Biochemist: The site on this Pseudomonas UspA domain-containing protein mixes exposed tryptophans and a strand edge with several glutamates. How does a nanobody cover the greasy parts while accommodating the charges?

The target sequence is: MQSLMLATDLSSAAEPALRRAAALARKYHCPWFILHVVEDETPQAGQQSAGHLERRMEMLARLAGRAPEIWIEHGDVVDQVMACARWAEVDLLVLGAGSLGGYLRDLPCEMLVVPHARNAKAA

The starting nanobody is: QVQLQESGGGLVQPGGSLRLSCTASESIDENLPMGWYRQISGKERELVARIKLKGDLTDYSDSVKGRFTITRDNTKNTVYLQMNSLKRGDTAVYYCNAMAKEGNIAEHIWGQGTQVTVSS

Predicted structure:
Amino acid sequence: MQSLMLATDLSSAAEPALRRAAALARKYHCPWFILHVVEDETPQAGQQSAGHLERRMEMLARLAGRAPEIWIEHGDVVDQVMACARWAEVDLLVLGAGSLGGYLRDLPCEMLVVPHARNAKAA
Amino acid sequence: QVQLQESGGGLVQPGGSLRLSCTASESIDENLPMGWYRQISGKERELVARIKLKGDLTDYSDSVKGRFTITRDNTKNTVYLQMNSLKRGDTAVYYCNAMAKEGNIAEHIWGQGTQVTVSS
């Protein structure tokens, strides 16, 4: 395992995928990336997402044994996730369960789909 | 903060050529892309071409493949877009783009844009 990427919408329902990606990065002692795609093209939306992840950086580093590299993208989620996984040349793409349909063609690497947390809702 | 400076836009006839250049004020992480997007009037900004500074990985939109070529000069933090066989549909504002890191977070940064107009 040379590296892996977590694609996340930063929701609480996606926390199991984040924890699984961190555990895998720790297990394999490899670099890891967190990709978040902002469908709203305003710069403020991207900065808010970056701020959220920055506040969690110490915890993320503890979970994985190293800090992730964070990529903030804009546009279509499926297109950006596929392009970023290819561009970063990761061996594994980790996703939450809600995104399967668009990813089953032309996969750039192995894919791990993690079920969302039960009863996770917008607070 | 990393700044991007673009040059090379202008007015050209169909079938003509232009060369865009973009220079970053600081080194960009070699694993992150640098390149161009464009905004055709009335449409959303779209990728034109980008290049990974480490290795030779390039990505082109289907509409420009075979006509546009992106290259780099790492010693100058500069990327070039050679635009050949230009068409009226290539008329747009072209924006230099790079992904720049601050700490562990990489985000897109943008130039001011340069107008390319293809008109007979």

Structural biologist: Every structure and outcome here is predicted, and none is measured. Numbering runs sequentially along each chain, with no antibody scheme, and mutations are always in the binder. Initially, its CDR3 pairs backbone to backbone with target I70 and I72, CDR1 and CDR3 touch target W71, and CDR1 and CDR2 gather around target W87.

Biochemist: In CDR2, L57 rests against target W87. Could L to F at position 57 boost affinity?

Structural biologist: No, it is predicted to weaken binding, so we keep the starting design. The phenylalanine still lies against W87 and finds no new partner. The contacts don't explain the loss, though a rigid ring may fit less comfortably.

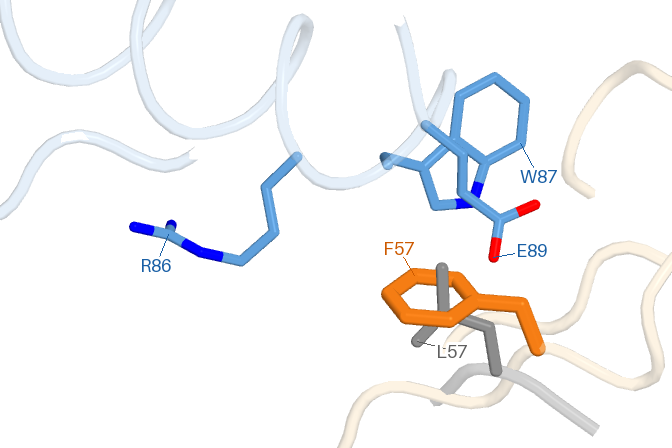
L to F at position 57 near target R86, W87 and E89, with the old side chain gray, the new one orange and target residues blue. Dashes in these pictures mark polar contacts in a single prediction; the text goes by what most predictions agree on, which may be fewer bonds.

Biochemist: H108 in CDR3 touches target E73 and hydrogen-bonds to it. Does H to N at position 108 gain or lose affinity?

Structural biologist: It gains predicted affinity and becomes the current lead. Asparagine keeps the hydrogen bond without the ring's packing, and binder L57 now also reaches target E89. A compact polar group may be all that E73 needs.

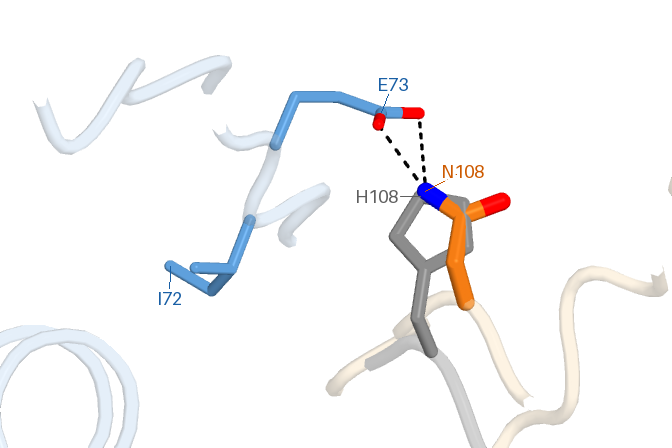
H to N at position 108, beside target I72 and E73.

Biochemist: In CDR2, R50 leans on target W87, and L57 on W87 and E89. Do R to A at position 50 and L to M at position 57 together favour binding?

Structural biologist: They favour it in the prediction, and both are carried forward. Alanine still touches W87, while methionine adds target R86 to leucine's partners. Removing a bulky charge may let W87 settle in, or the flexible methionine may fit better; this candidate can't separate the two.

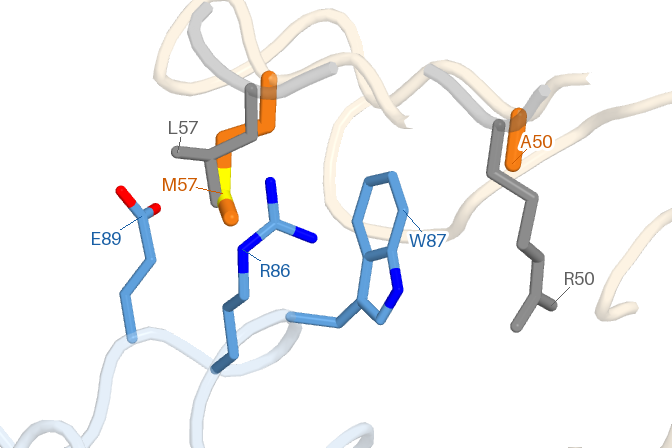
R to A at position 50 and L to M at position 57, with target R86, W87 and E89.

Biochemist: Also in CDR2, K52 lies against target W87, hydrogen-bonds to its backbone and forms a salt bridge with E89, which binder G55 only grazes. Do K to L at position 52 and G to P at position 55 damage binding?

Structural biologist: They do: predicted binding suffers badly, and no reliable binding arrangement emerges. Leucine can make neither of lysine's polar interactions, and proline could distort the loop. Either might be responsible.

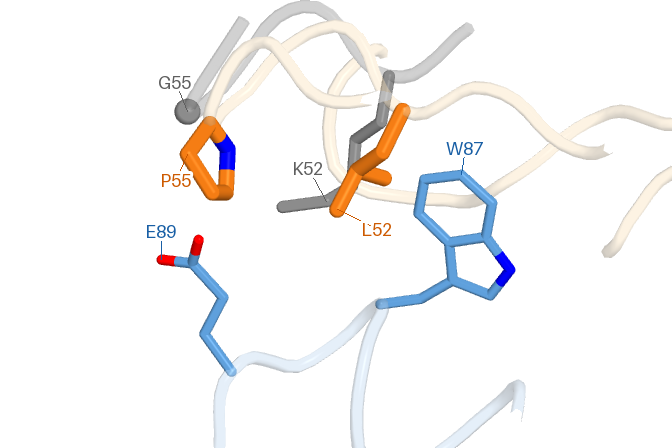
K to L at position 52 and G to P at position 55, near target W87 and E89.

Biochemist: I105 in CDR3 nestles against target A50, E54 and I70. Could I to W at position 105 strengthen binding?

Structural biologist: No, it is expected to weaken it greatly. Tryptophan keeps those neighbours and adds target L53 and I72, but touching more needn't mean fitting better. I suspect it is too bulky for this space between helix and strand.

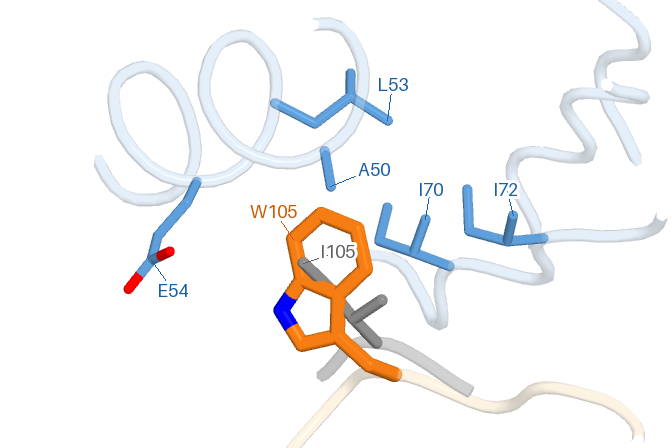
I to W at position 105, among target A50, L53, E54, I70 and I72.

Biochemist: Binder M57 spans target R86, W87 and E89. N104 in CDR3 touches the target's own M57 and hydrogen-bonds to the backbone at P68 and I70. What happens to affinity with M to R at position 57 plus N to Y at position 104?

Structural biologist: The candidate loses a great deal of predicted affinity. Arginine bridges to E89 and bonds to the R86 backbone, but leaves W87 and puts its positive charge beside R86's. Tyrosine adds target A67 and drops the P68 bond. Either mutation could be costly, although the arginine looks suspect.

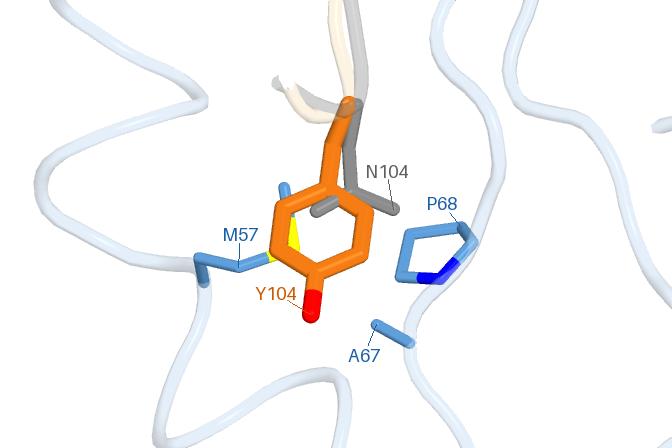
N to Y at position 104, beside target M57, A67 and P68.

Biochemist: In CDR1, D29 has no stable partner and L32 sits on target W71. Do D to S at position 29 and L to G at position 32 favour or disfavour binding?

Structural biologist: They are predicted to favour it, and this becomes the current lead. Glycine only brushes W71, but serine hydrogen-bonds to target E69, and binder N31 now meets both E69 and target F33. Shedding a negative charge and some bulk plausibly lets the loop approach, with the credit shared uncertainly between them.

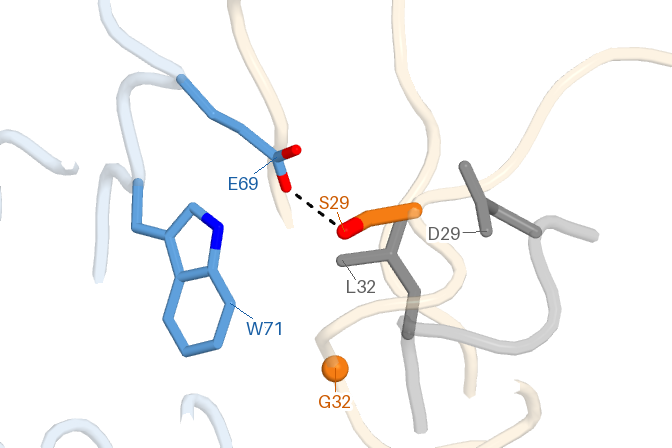
D to S at position 29 and L to G at position 32, near target E69 and W71.

Biochemist: S29 now has that hydrogen bond to target E69. Does S to R at position 29 harm binding?

Structural biologist: It does; modelled binding suffers, so serine stays. One might expect a salt bridge, but arginine makes no lasting contact. A short hydroxyl side chain seems better placed to meet E69.

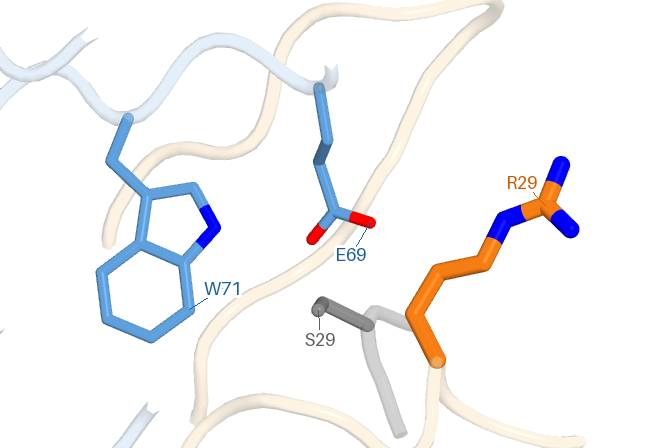
S to R at position 29, near target E69 and W71.

Biochemist: In the current lead, CDR2's D59 forms a salt bridge with target R86 and touches W87, while I105 still meets target A50, E54 and I70. Could D to Y at position 59 with I to E at position 105 boost affinity?

Structural biologist: No, predicted binding falls sharply, and no convincing complex appears. Tyrosine cannot form that salt bridge, and glutamate would bring a charge into a largely hydrophobic spot beside E54. Both are plausible causes.

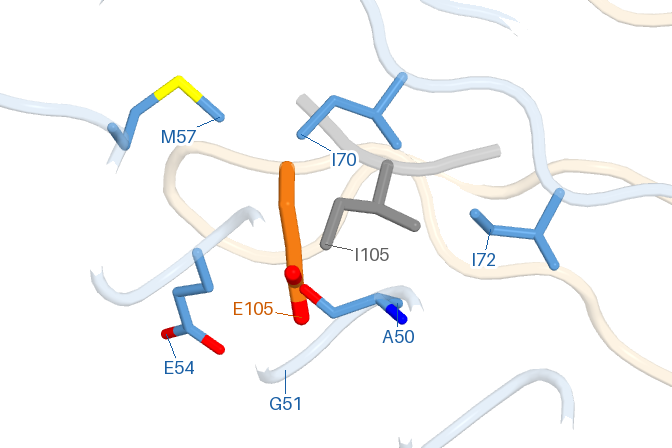
I to E at position 105, with target A50, E54, I70 and I72 among its neighbours.

Biochemist: Binder A50 contacts target W87, and T58 in CDR2 skims R86 and W87. Is affinity gained or lost with A to H at position 50 and T to N at position 58?

Structural biologist: It is lost, by the prediction, and neither is kept. Both residues retain their predecessors' contacts, so the cause is unclear. Crowding by histidine would fit a preference for something small at 50, but asparagine may contribute.

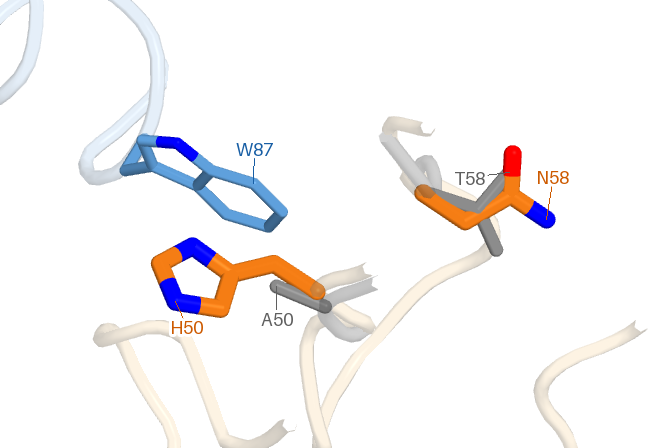
A to H at position 50 and T to N at position 58, beside target W87.

Biochemist: N104 currently touches target M57 and pairs with the I70 backbone. Does N to Y at position 104 favour binding on its own?

Structural biologist: Predicted binding is about level, so asparagine stays. Tyrosine adds target A67 and preserves the backbone pairing, which may be what counts here. That points to arginine at binder position 57 as the likelier problem in the earlier pair.

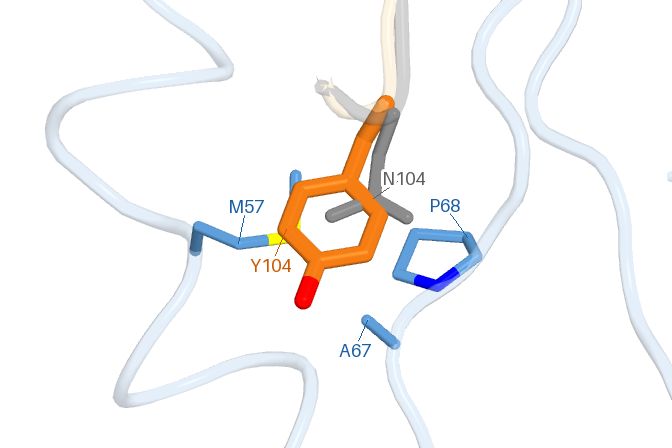
N to Y at position 104, with target M57, A67 and P68.

Biochemist: G32 makes only glancing contact with target W71. Does G to D at position 32 damage binding?

Structural biologist: It does, severely, in the prediction. Aspartate lands near the like charge of target E69. Binder S29 and N31 both lose their hydrogen bonds to E69, and N31 leaves target F33. Repulsion, perhaps with the loss of glycine's flexibility, seems to dislodge the loop.

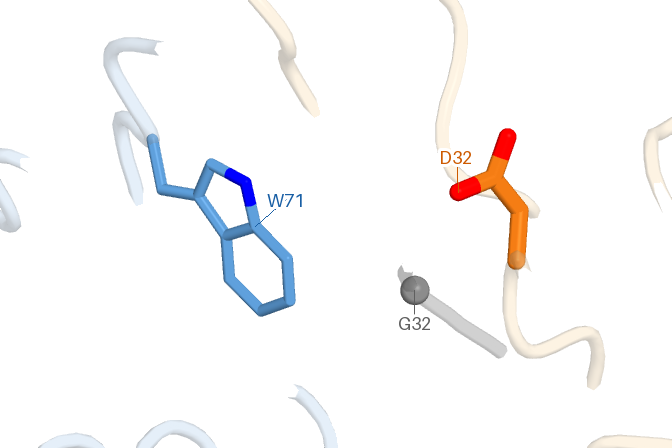
G to D at position 32, beside target W71.

Biochemist: T58 hardly reaches target R86 and W87. Could T to D at position 58 improve affinity?

Structural biologist: No, computed affinity drops greatly. Aspartate finds no steady partner, and binder M57 loses target R86. New hydrogen bonds appear elsewhere, from binder N31, E107 and N108 to target W87, H74 and I72 respectively. The interface may be shifting, but the contacts don't account for so large a loss.

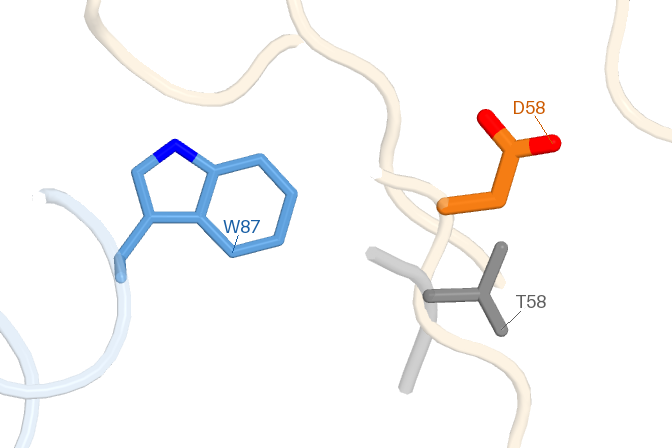
T to D at position 58, near target W87.

Biochemist: Binder M57 covers target R86, W87 and E89, and N104 meets target M57 and I70. How does affinity respond to M to L at position 57 with N to Y at position 104?

Structural biologist: Predicted affinity is roughly conserved, and the current lead stands. Leucine keeps all three partners, tyrosine again adds target A67, and binder T58 and D59 make extra contacts with R86. Since tyrosine alone is neutral, leucine and methionine look interchangeable, hinting that alanine at 50 drives their earlier joint gain.

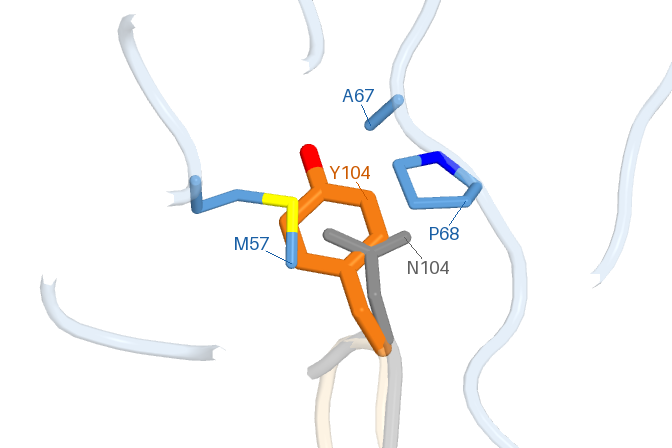
N to Y at position 104, next to target M57, A67 and P68.

Biochemist: N31 in CDR1 lies on target F33 and hydrogen-bonds to E69. Does N to D at position 31 help or hinder binding?

Structural biologist: Neither, as modelled, and it isn't adopted. Aspartate keeps F33 but trades the hydrogen bond for a like charge near E69. The contacts don't explain why that is tolerated here, unlike at 32.

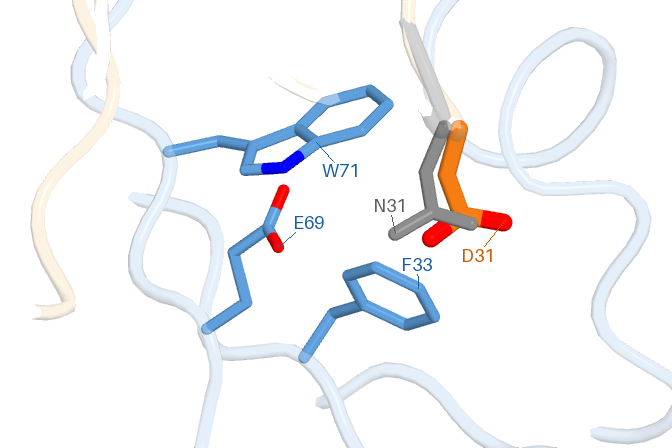
N to D at position 31, with target F33, E69 and W71.

Biochemist: In CDR2, I51 brushes target W87, and T58 brushes R86 and W87. Do I to V at position 51 and T to S at position 58 hurt binding?

Structural biologist: They don't; predicted binding is stable, and the current lead is unchanged. The same faint contacts persist, as one might expect from conservative trimming at the interface's margin.

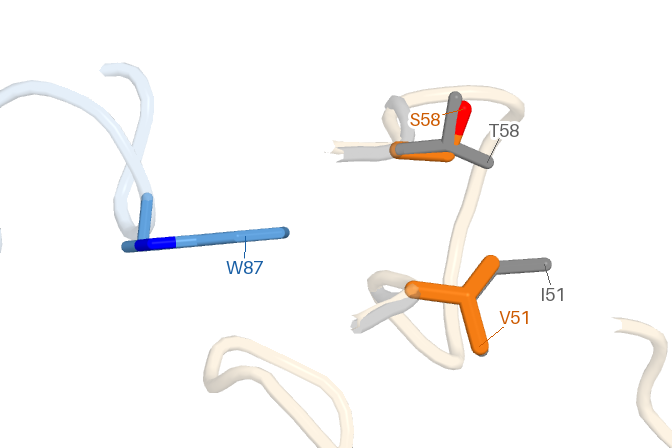
I to V at position 51 and T to S at position 58, near target W87.

Biochemist: Which design comes out best overall?

Structural biologist: The one carrying S29, G32, A50, M57 and N108. It is predicted to bind far better than the start, with a confidently modelled interface.

Its sequence is: QVQLQESGGGLVQPGGSLRLSCTASESISENGPMGWYRQISGKERELVAAIKLKGDMTDYSDSVKGRFTITRDNTKNTVYLQMNSLKRGDTAVYYCNAMAKEGNIAENIWGQGTQVTVSS

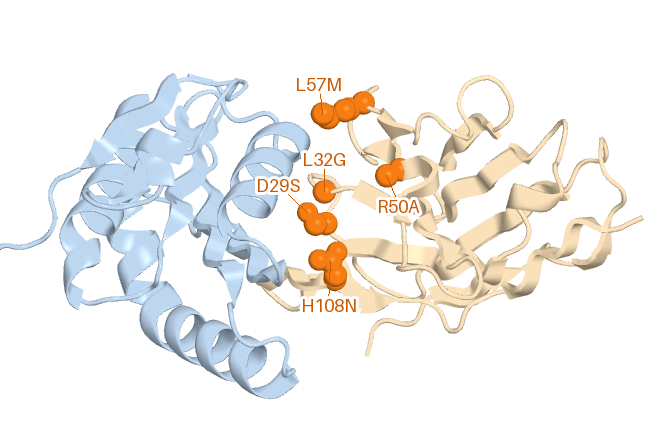
The final complex, with the target pale blue, the binder pale orange and side chains that differ from the start as orange spheres.

Biochemist: So what does this target want from a binder?

Structural biologist: The predictions favour a CDR3 that pairs with the target's I70 and I72 backbone through binder positions 104 and 106. Position 105 suits a moderately sized hydrophobic residue such as isoleucine, and 108 a compact hydrogen-bonding one for target E73. Binder M99 covers target W71 and K101 bridges to E69, though neither is varied here.

Around target W87, they favour binder P33, a small residue at 50 and methionine or leucine at 57, with K52 and D59 answering the charges of target E89 and R86. In CDR1, they favour serine at 29 and glycine at 32, apparently to bring the loop against target E69.

They disfavour tryptophan at 105, phenylalanine and probably arginine at 57, arginine at 29, and aspartate at 32 or 58. The paired changes at 52 and 55, and at 59 and 105, are also best avoided. Positions 31 and 104 look more forgiving, and extra contacts alone are no sign of better predicted binding.